A glutamate on one of the target's helices meets a threonine, a serine and an arginine from the starting nanobody's CDR3, beside a hydrophobic patch of methionines and phenylalanines. The target is an Rrf2 family transcriptional regulator from a Candidatus Aminicenantes bacterium. All structures and outcomes here are a model's predictions, plausible but untested by experiment.

Target sequence: MKIPARIRYAVRILIELGKKKREPLPLHEIEKTQRVSSKFAKQILQPLERFGLVEGRRGRGGGYCLRLEPDKITLMDIFQAMGESMHLAPCLEAVGLCPRENYCGARDVWESLERILTDYFGRTTIRDLINKEQATGPD

Starting nanobody (VHH): EVQLVESGGGLVQAGGSLGLSCSASGLDVEYYQTGWYRQAPGKQREFVARILSHGVTDYADTVKGRFTISRDNAKNTVYLQMNSLKPEDTAVYYCSSVTISHRAYWGQGTLVTVSS

Numbering is sequential along each chain. Substitutions are always in the binder, and each step is compared with the working design, the best so far.

## Step 1

Y32->G, T99->F and I100->A have a strongly negative predicted effect. The binder can no longer be placed reliably. It gives up side chains that hydrogen-bond to target D119 and E114, and most of the one lying against target M76, F79 and F121. Any of these losses could be responsible.

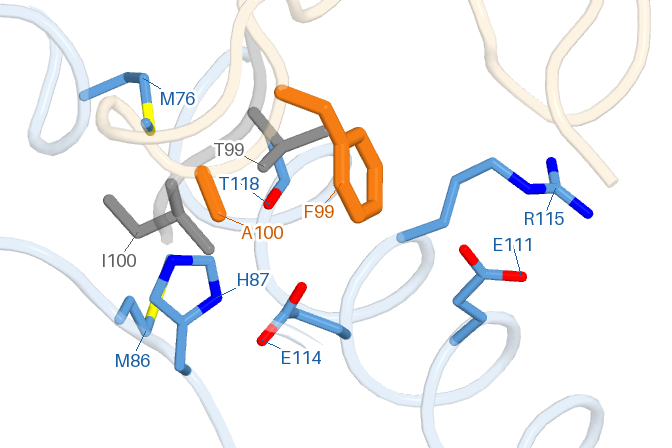
I100->A and T99->F near target M76, M86 and E114, with old side chains gray, new ones orange and target residues blue. Throughout, dashed lines are the polar contacts of just the one model drawn; only those that persist from model to model count as bonds in the text.

## Step 2

With L52->G and Y105->R, the modelled interaction gets weaker. No dependable binding mode emerges. Glycine cannot replace leucine's packing against target F51, and arginine may be repelled by target R115.

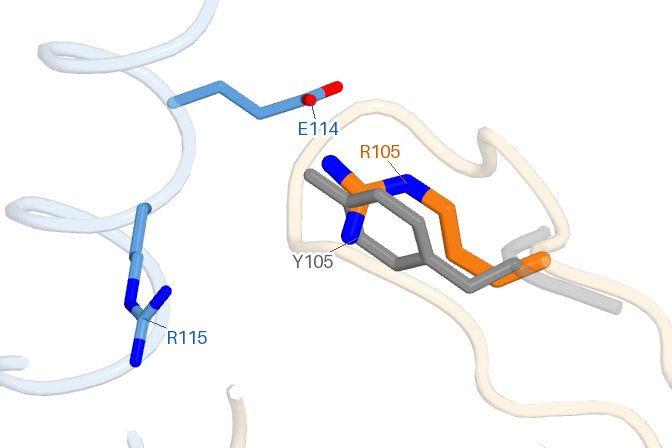
Y105->R beside target E114 and R115.

## Step 3

S101->T and R103->K come out far behind in the prediction. Both original residues engage target E114, by hydrogen bond and salt bridge respectively, and the variant's placement is uncertain. Since hydroxyl and charge are preserved, side-chain shape probably matters here.

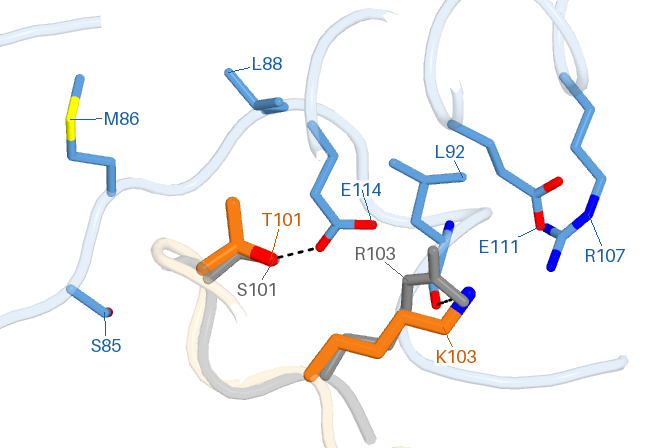
S101->T and R103->K near target L92, E111 and E114.

## Step 4

S53->T and H102->G are computed to be favorable and enter the working design. Threonine keeps the hydrogen bond to target D77, adds one to T74 and touches M76, plausibly helped by its extra methyl. Glycine gives up a hydrogen bond to the target's E84 backbone but may let CDR3 settle, as binder I100 now reaches target L117.

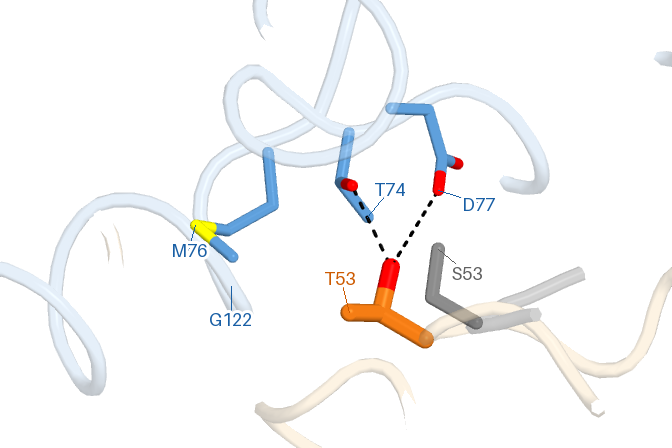
S53->T among target T74, M76 and D77.

## Step 5

The modelled interaction gets much weaker with L52->M, T53->A and R103->E. Methionine retains contact with target F51, but alanine loses the hydrogen bonds to T74 and D77. The charge reversal removes salt bridges to target E111 and E114, likely a major cost on this acidic surface.

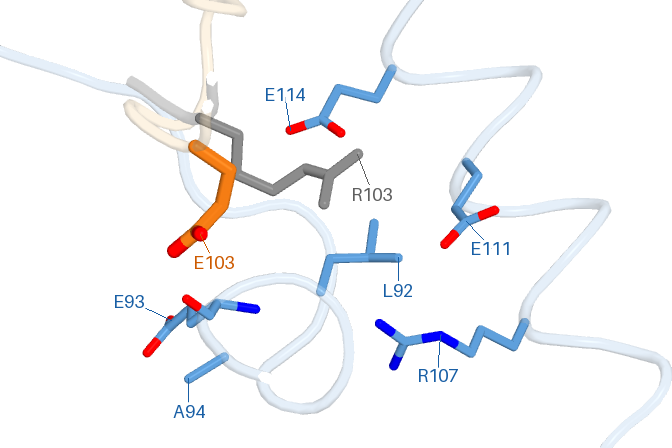
R103->E near target L92, E111 and E114.

## Step 6

For Y32->W, I100->L and S101->D, the predicted effect is negative. Tryptophan still hydrogen-bonds to target D119, while leucine loses contact with target F79 and the backbone pairing with M86. Aspartate gains hydrogen bonds along the target's S85 to L88 loop, but its charge near E114 may offset them.

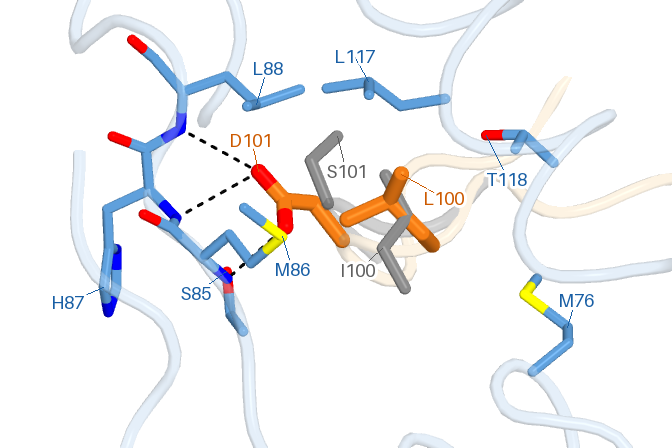
I100->L and S101->D with target M76, S85, M86 and H87.

## Step 7

G26->D, L52->R and G102->Y are computed to be highly unfavorable. The model finds no convincing complex, leaving the cause open. Arginine may be a poor replacement for leucine against target F51, and replacing the glycines may restrict the binder's loops.

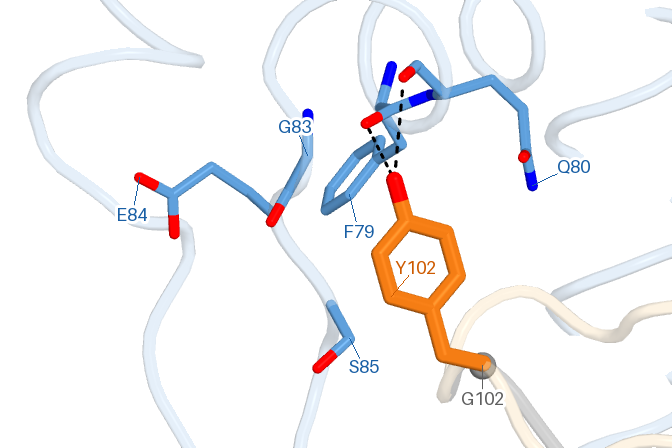
G102->Y near target G83, E84 and S85.

## Step 8

Y31->K, Y32->D and H54->N fall behind in the prediction. Lysine loses the packing on target D119. Aspartate forms a salt bridge with target R115, but leaves T118 and sits near the like-charged D119. These costs may outweigh asparagine's new contacts with target L68 and D77.

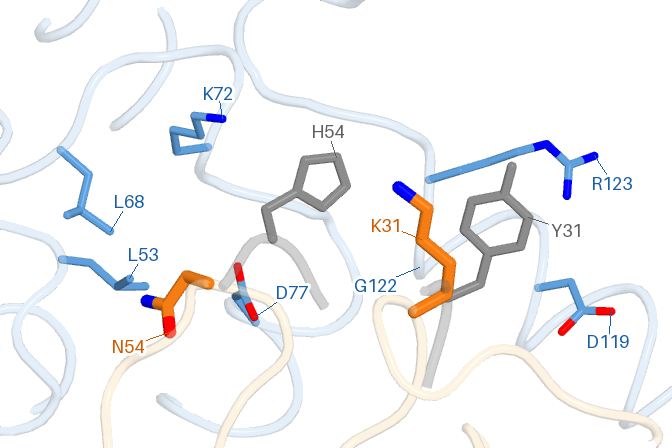
H54->N and Y31->K with target L68, D77, D119 and R123.

## Step 9

The predicted effect of Y31->F, I100->K and G102->D is sharply negative. The binder's position becomes uncertain. A likely reason is that lysine brings a charge to where isoleucine nestles among target M76, F79, L117 and F121.

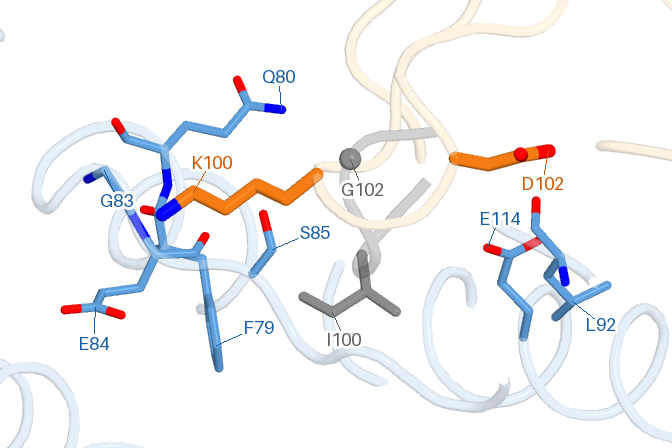
I100->K and G102->D, laid onto the earlier design's pose, near target F79, E84 and E114.

## Step 10

T53->S, I100->F and S101->N leave the prediction about level. Serine drops the hydrogen bond to target D77, while asparagine maintains one to E114. Phenylalanine loses target M76 and the backbone pairing with M86 yet still covers F79, L117 and F121, suggesting that the patch tolerates a ring. The working design stays as it is.

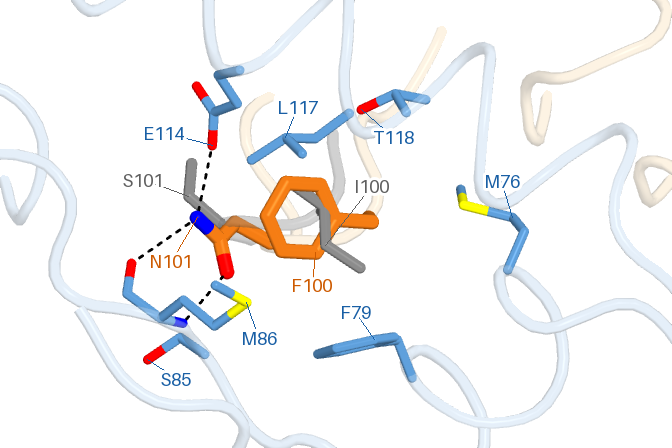
I100->F and S101->N with target F79, M86 and E114.

## Step 11

G26->S, R50->D and Y105->V make the modelled interaction far weaker. Serine's backbone gains a hydrogen bond to target R115, but valine loses tyrosine's bond to E111, and binder R103 stops packing against target E114. Neither residue at binder position 50 contacts the target consistently, so any effect there is probably indirect.

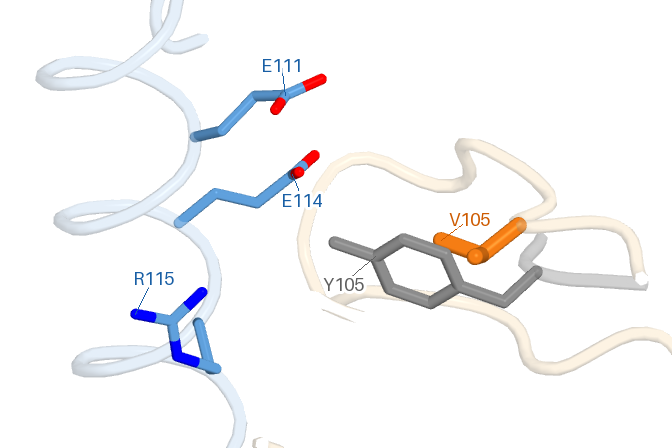
Y105->V beside target E111, E114 and R115.

## Step 12

Q33->W, L52->Y and I100->V come out ahead in the prediction and are carried forward. Tryptophan spreads over target M76, F79 and Q80 and hydrogen-bonds to D77, while tyrosine spans F51 and Q80. Valine, though smaller, keeps isoleucine's packing partners and backbone hydrogen bonds. No single substitution can be given the credit.

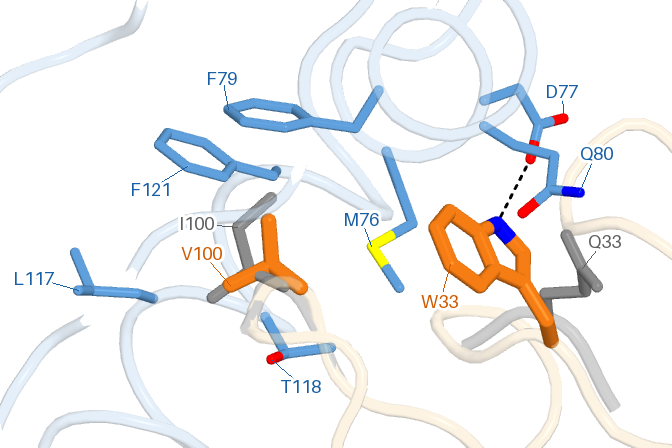
I100->V and Q33->W among target M76, F79, Q80 and F121.

## Step 13

Y52->W, S101->R and R103->H are computed to be very unfavorable. No reliable arrangement remains. Histidine, shorter and mostly neutral, is unlikely to sustain the salt bridges to target E111 and E114, and an arginine at binder position 101 apparently does not compensate.

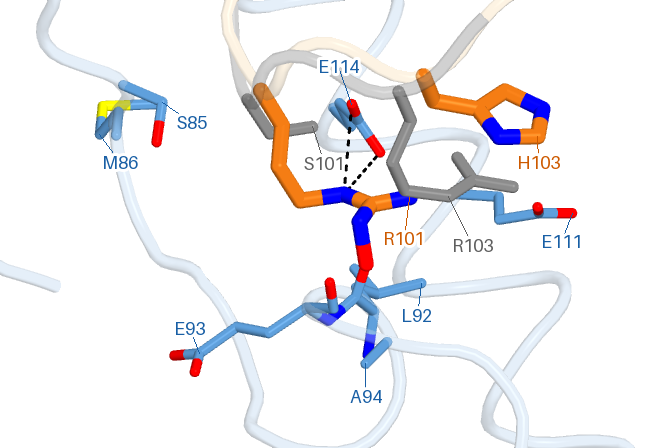
S101->R and R103->H near target L92, E111 and E114.

## Step 14

V100->I, G102->Y and Y105->R have a negative predicted effect. Isoleucine keeps most of valine's contacts, and the new tyrosine hydrogen-bonds to the target's E84 backbone. Arginine trades packing and a hydrogen bond with target R115 for a close like charge, the most evident liability.

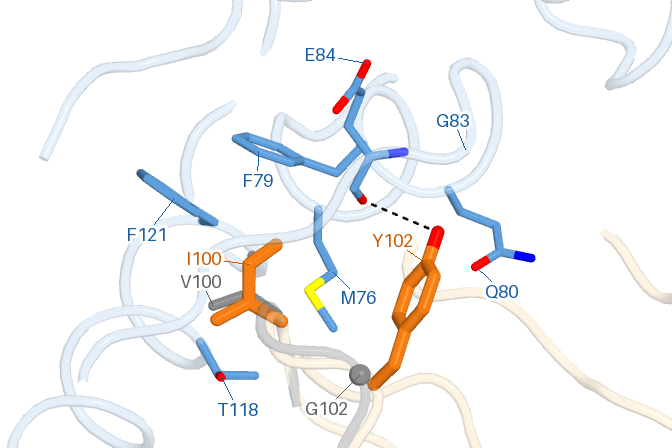
V100->I and G102->Y with target M76, F79 and E84.

## Step 15

The modelled interaction weakens with G26->L, Y52->L and S101->Q. Binder L26 gains a backbone hydrogen bond to target R115, but binder L52 loses the packing on target F51 and Q80. Glutamine exchanges the hydrogen bond to target E114 for bonds to S85 and L88. The gains seem not to cover the losses.

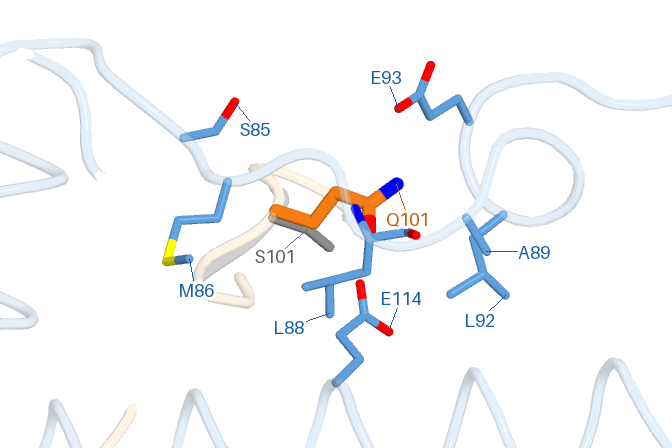
S101->Q near target S85, M86, L88 and E114.

## Step 16

H54->I and S101->G come out behind in the prediction. Isoleucine lies against target K72 and D77, without histidine's contacts to F51 and L68 or its side-chain hydrogen bond to D77. Glycine loses the bond to target E114, and binder R103 no longer packs against target L92 or E114.

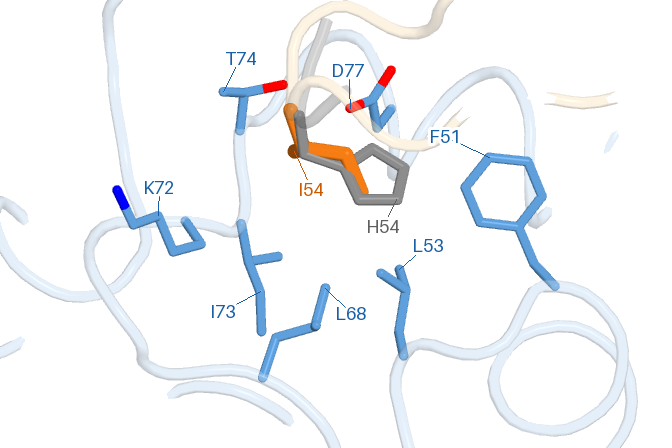
H54->I among target F51, L68, K72 and D77.

## Step 17

With W33->Q, H54->I and S101->G, the modelled interaction gets stronger, and all are kept. Only W33->Q separates this variant from the previous one, so it accounts for the reversal. Glutamine merely grazes target Q80, but isoleucine now reaches target F51, L53 and L68, and binder T53 shifts its bonding from target T74 to Q80. Removing the bulky tryptophan may let CDR2 seat isoleucine among these hydrophobic residues.

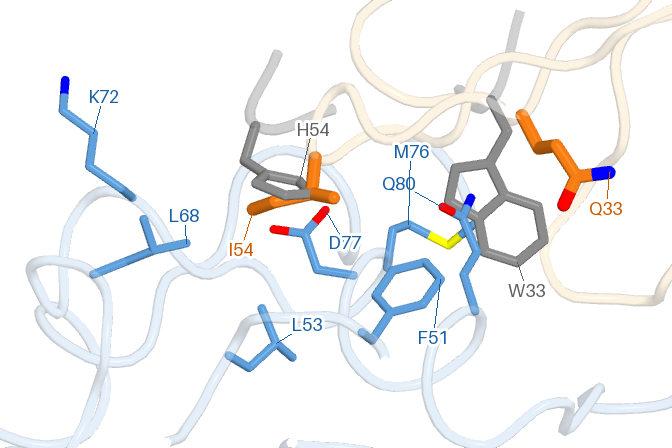
H54->I and W33->Q with target F51, L53, L68 and Q80.

## What this target wants

The design from step 17 is the best overall and is predicted to be far ahead of the start. It carries L52->Y, S53->T, H54->I, I100->V, S101->G and H102->G.

Final sequence: EVQLVESGGGLVQAGGSLGLSCSASGLDVEYYQTGWYRQAPGKQREFVARIYTIGVTDYADTVKGRFTISRDNAKNTVYLQMNSLKPEDTAVYYCSSVTVGGRAYWGQGTLVTVSS

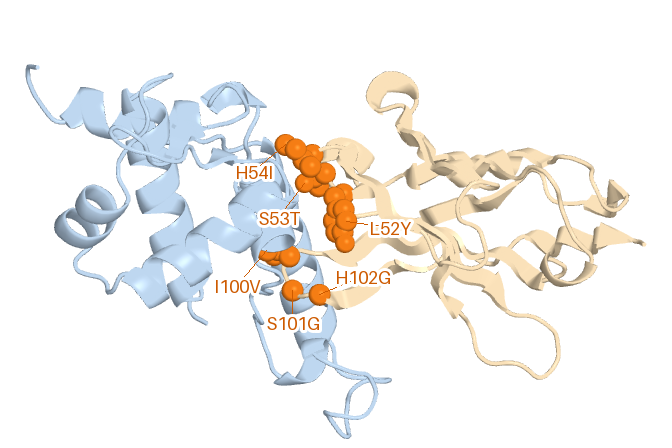
The final complex, with the target pale blue, the binder pale orange and side chains that differ from the start as orange spheres.

Because substitutions come in groups, most single-position preferences are inferences. The predictions favor a hydrophobic residue such as valine at binder position 100, facing target M76, F79, L117 and F121 and pairing its backbone with M86. They favor arginine at 103 against target E111 and E114, supported by binder T99, since every variant replacing that arginine falls far behind. Glycines can fill the intervening positions 101 and 102.

In CDR2, the favored set is tyrosine at 52 against target F51 and Q80, threonine at 53 bonding to target D77, and isoleucine at 54, provided binder position 33 is glutamine rather than tryptophan. Binder Y31, Y32 and Y105 are best retained along the target helix bearing R115 and D119.

The predictions argue against alanine or lysine at binder position 100, acidic side chains near target E114 or D119, and arginine beside target R115.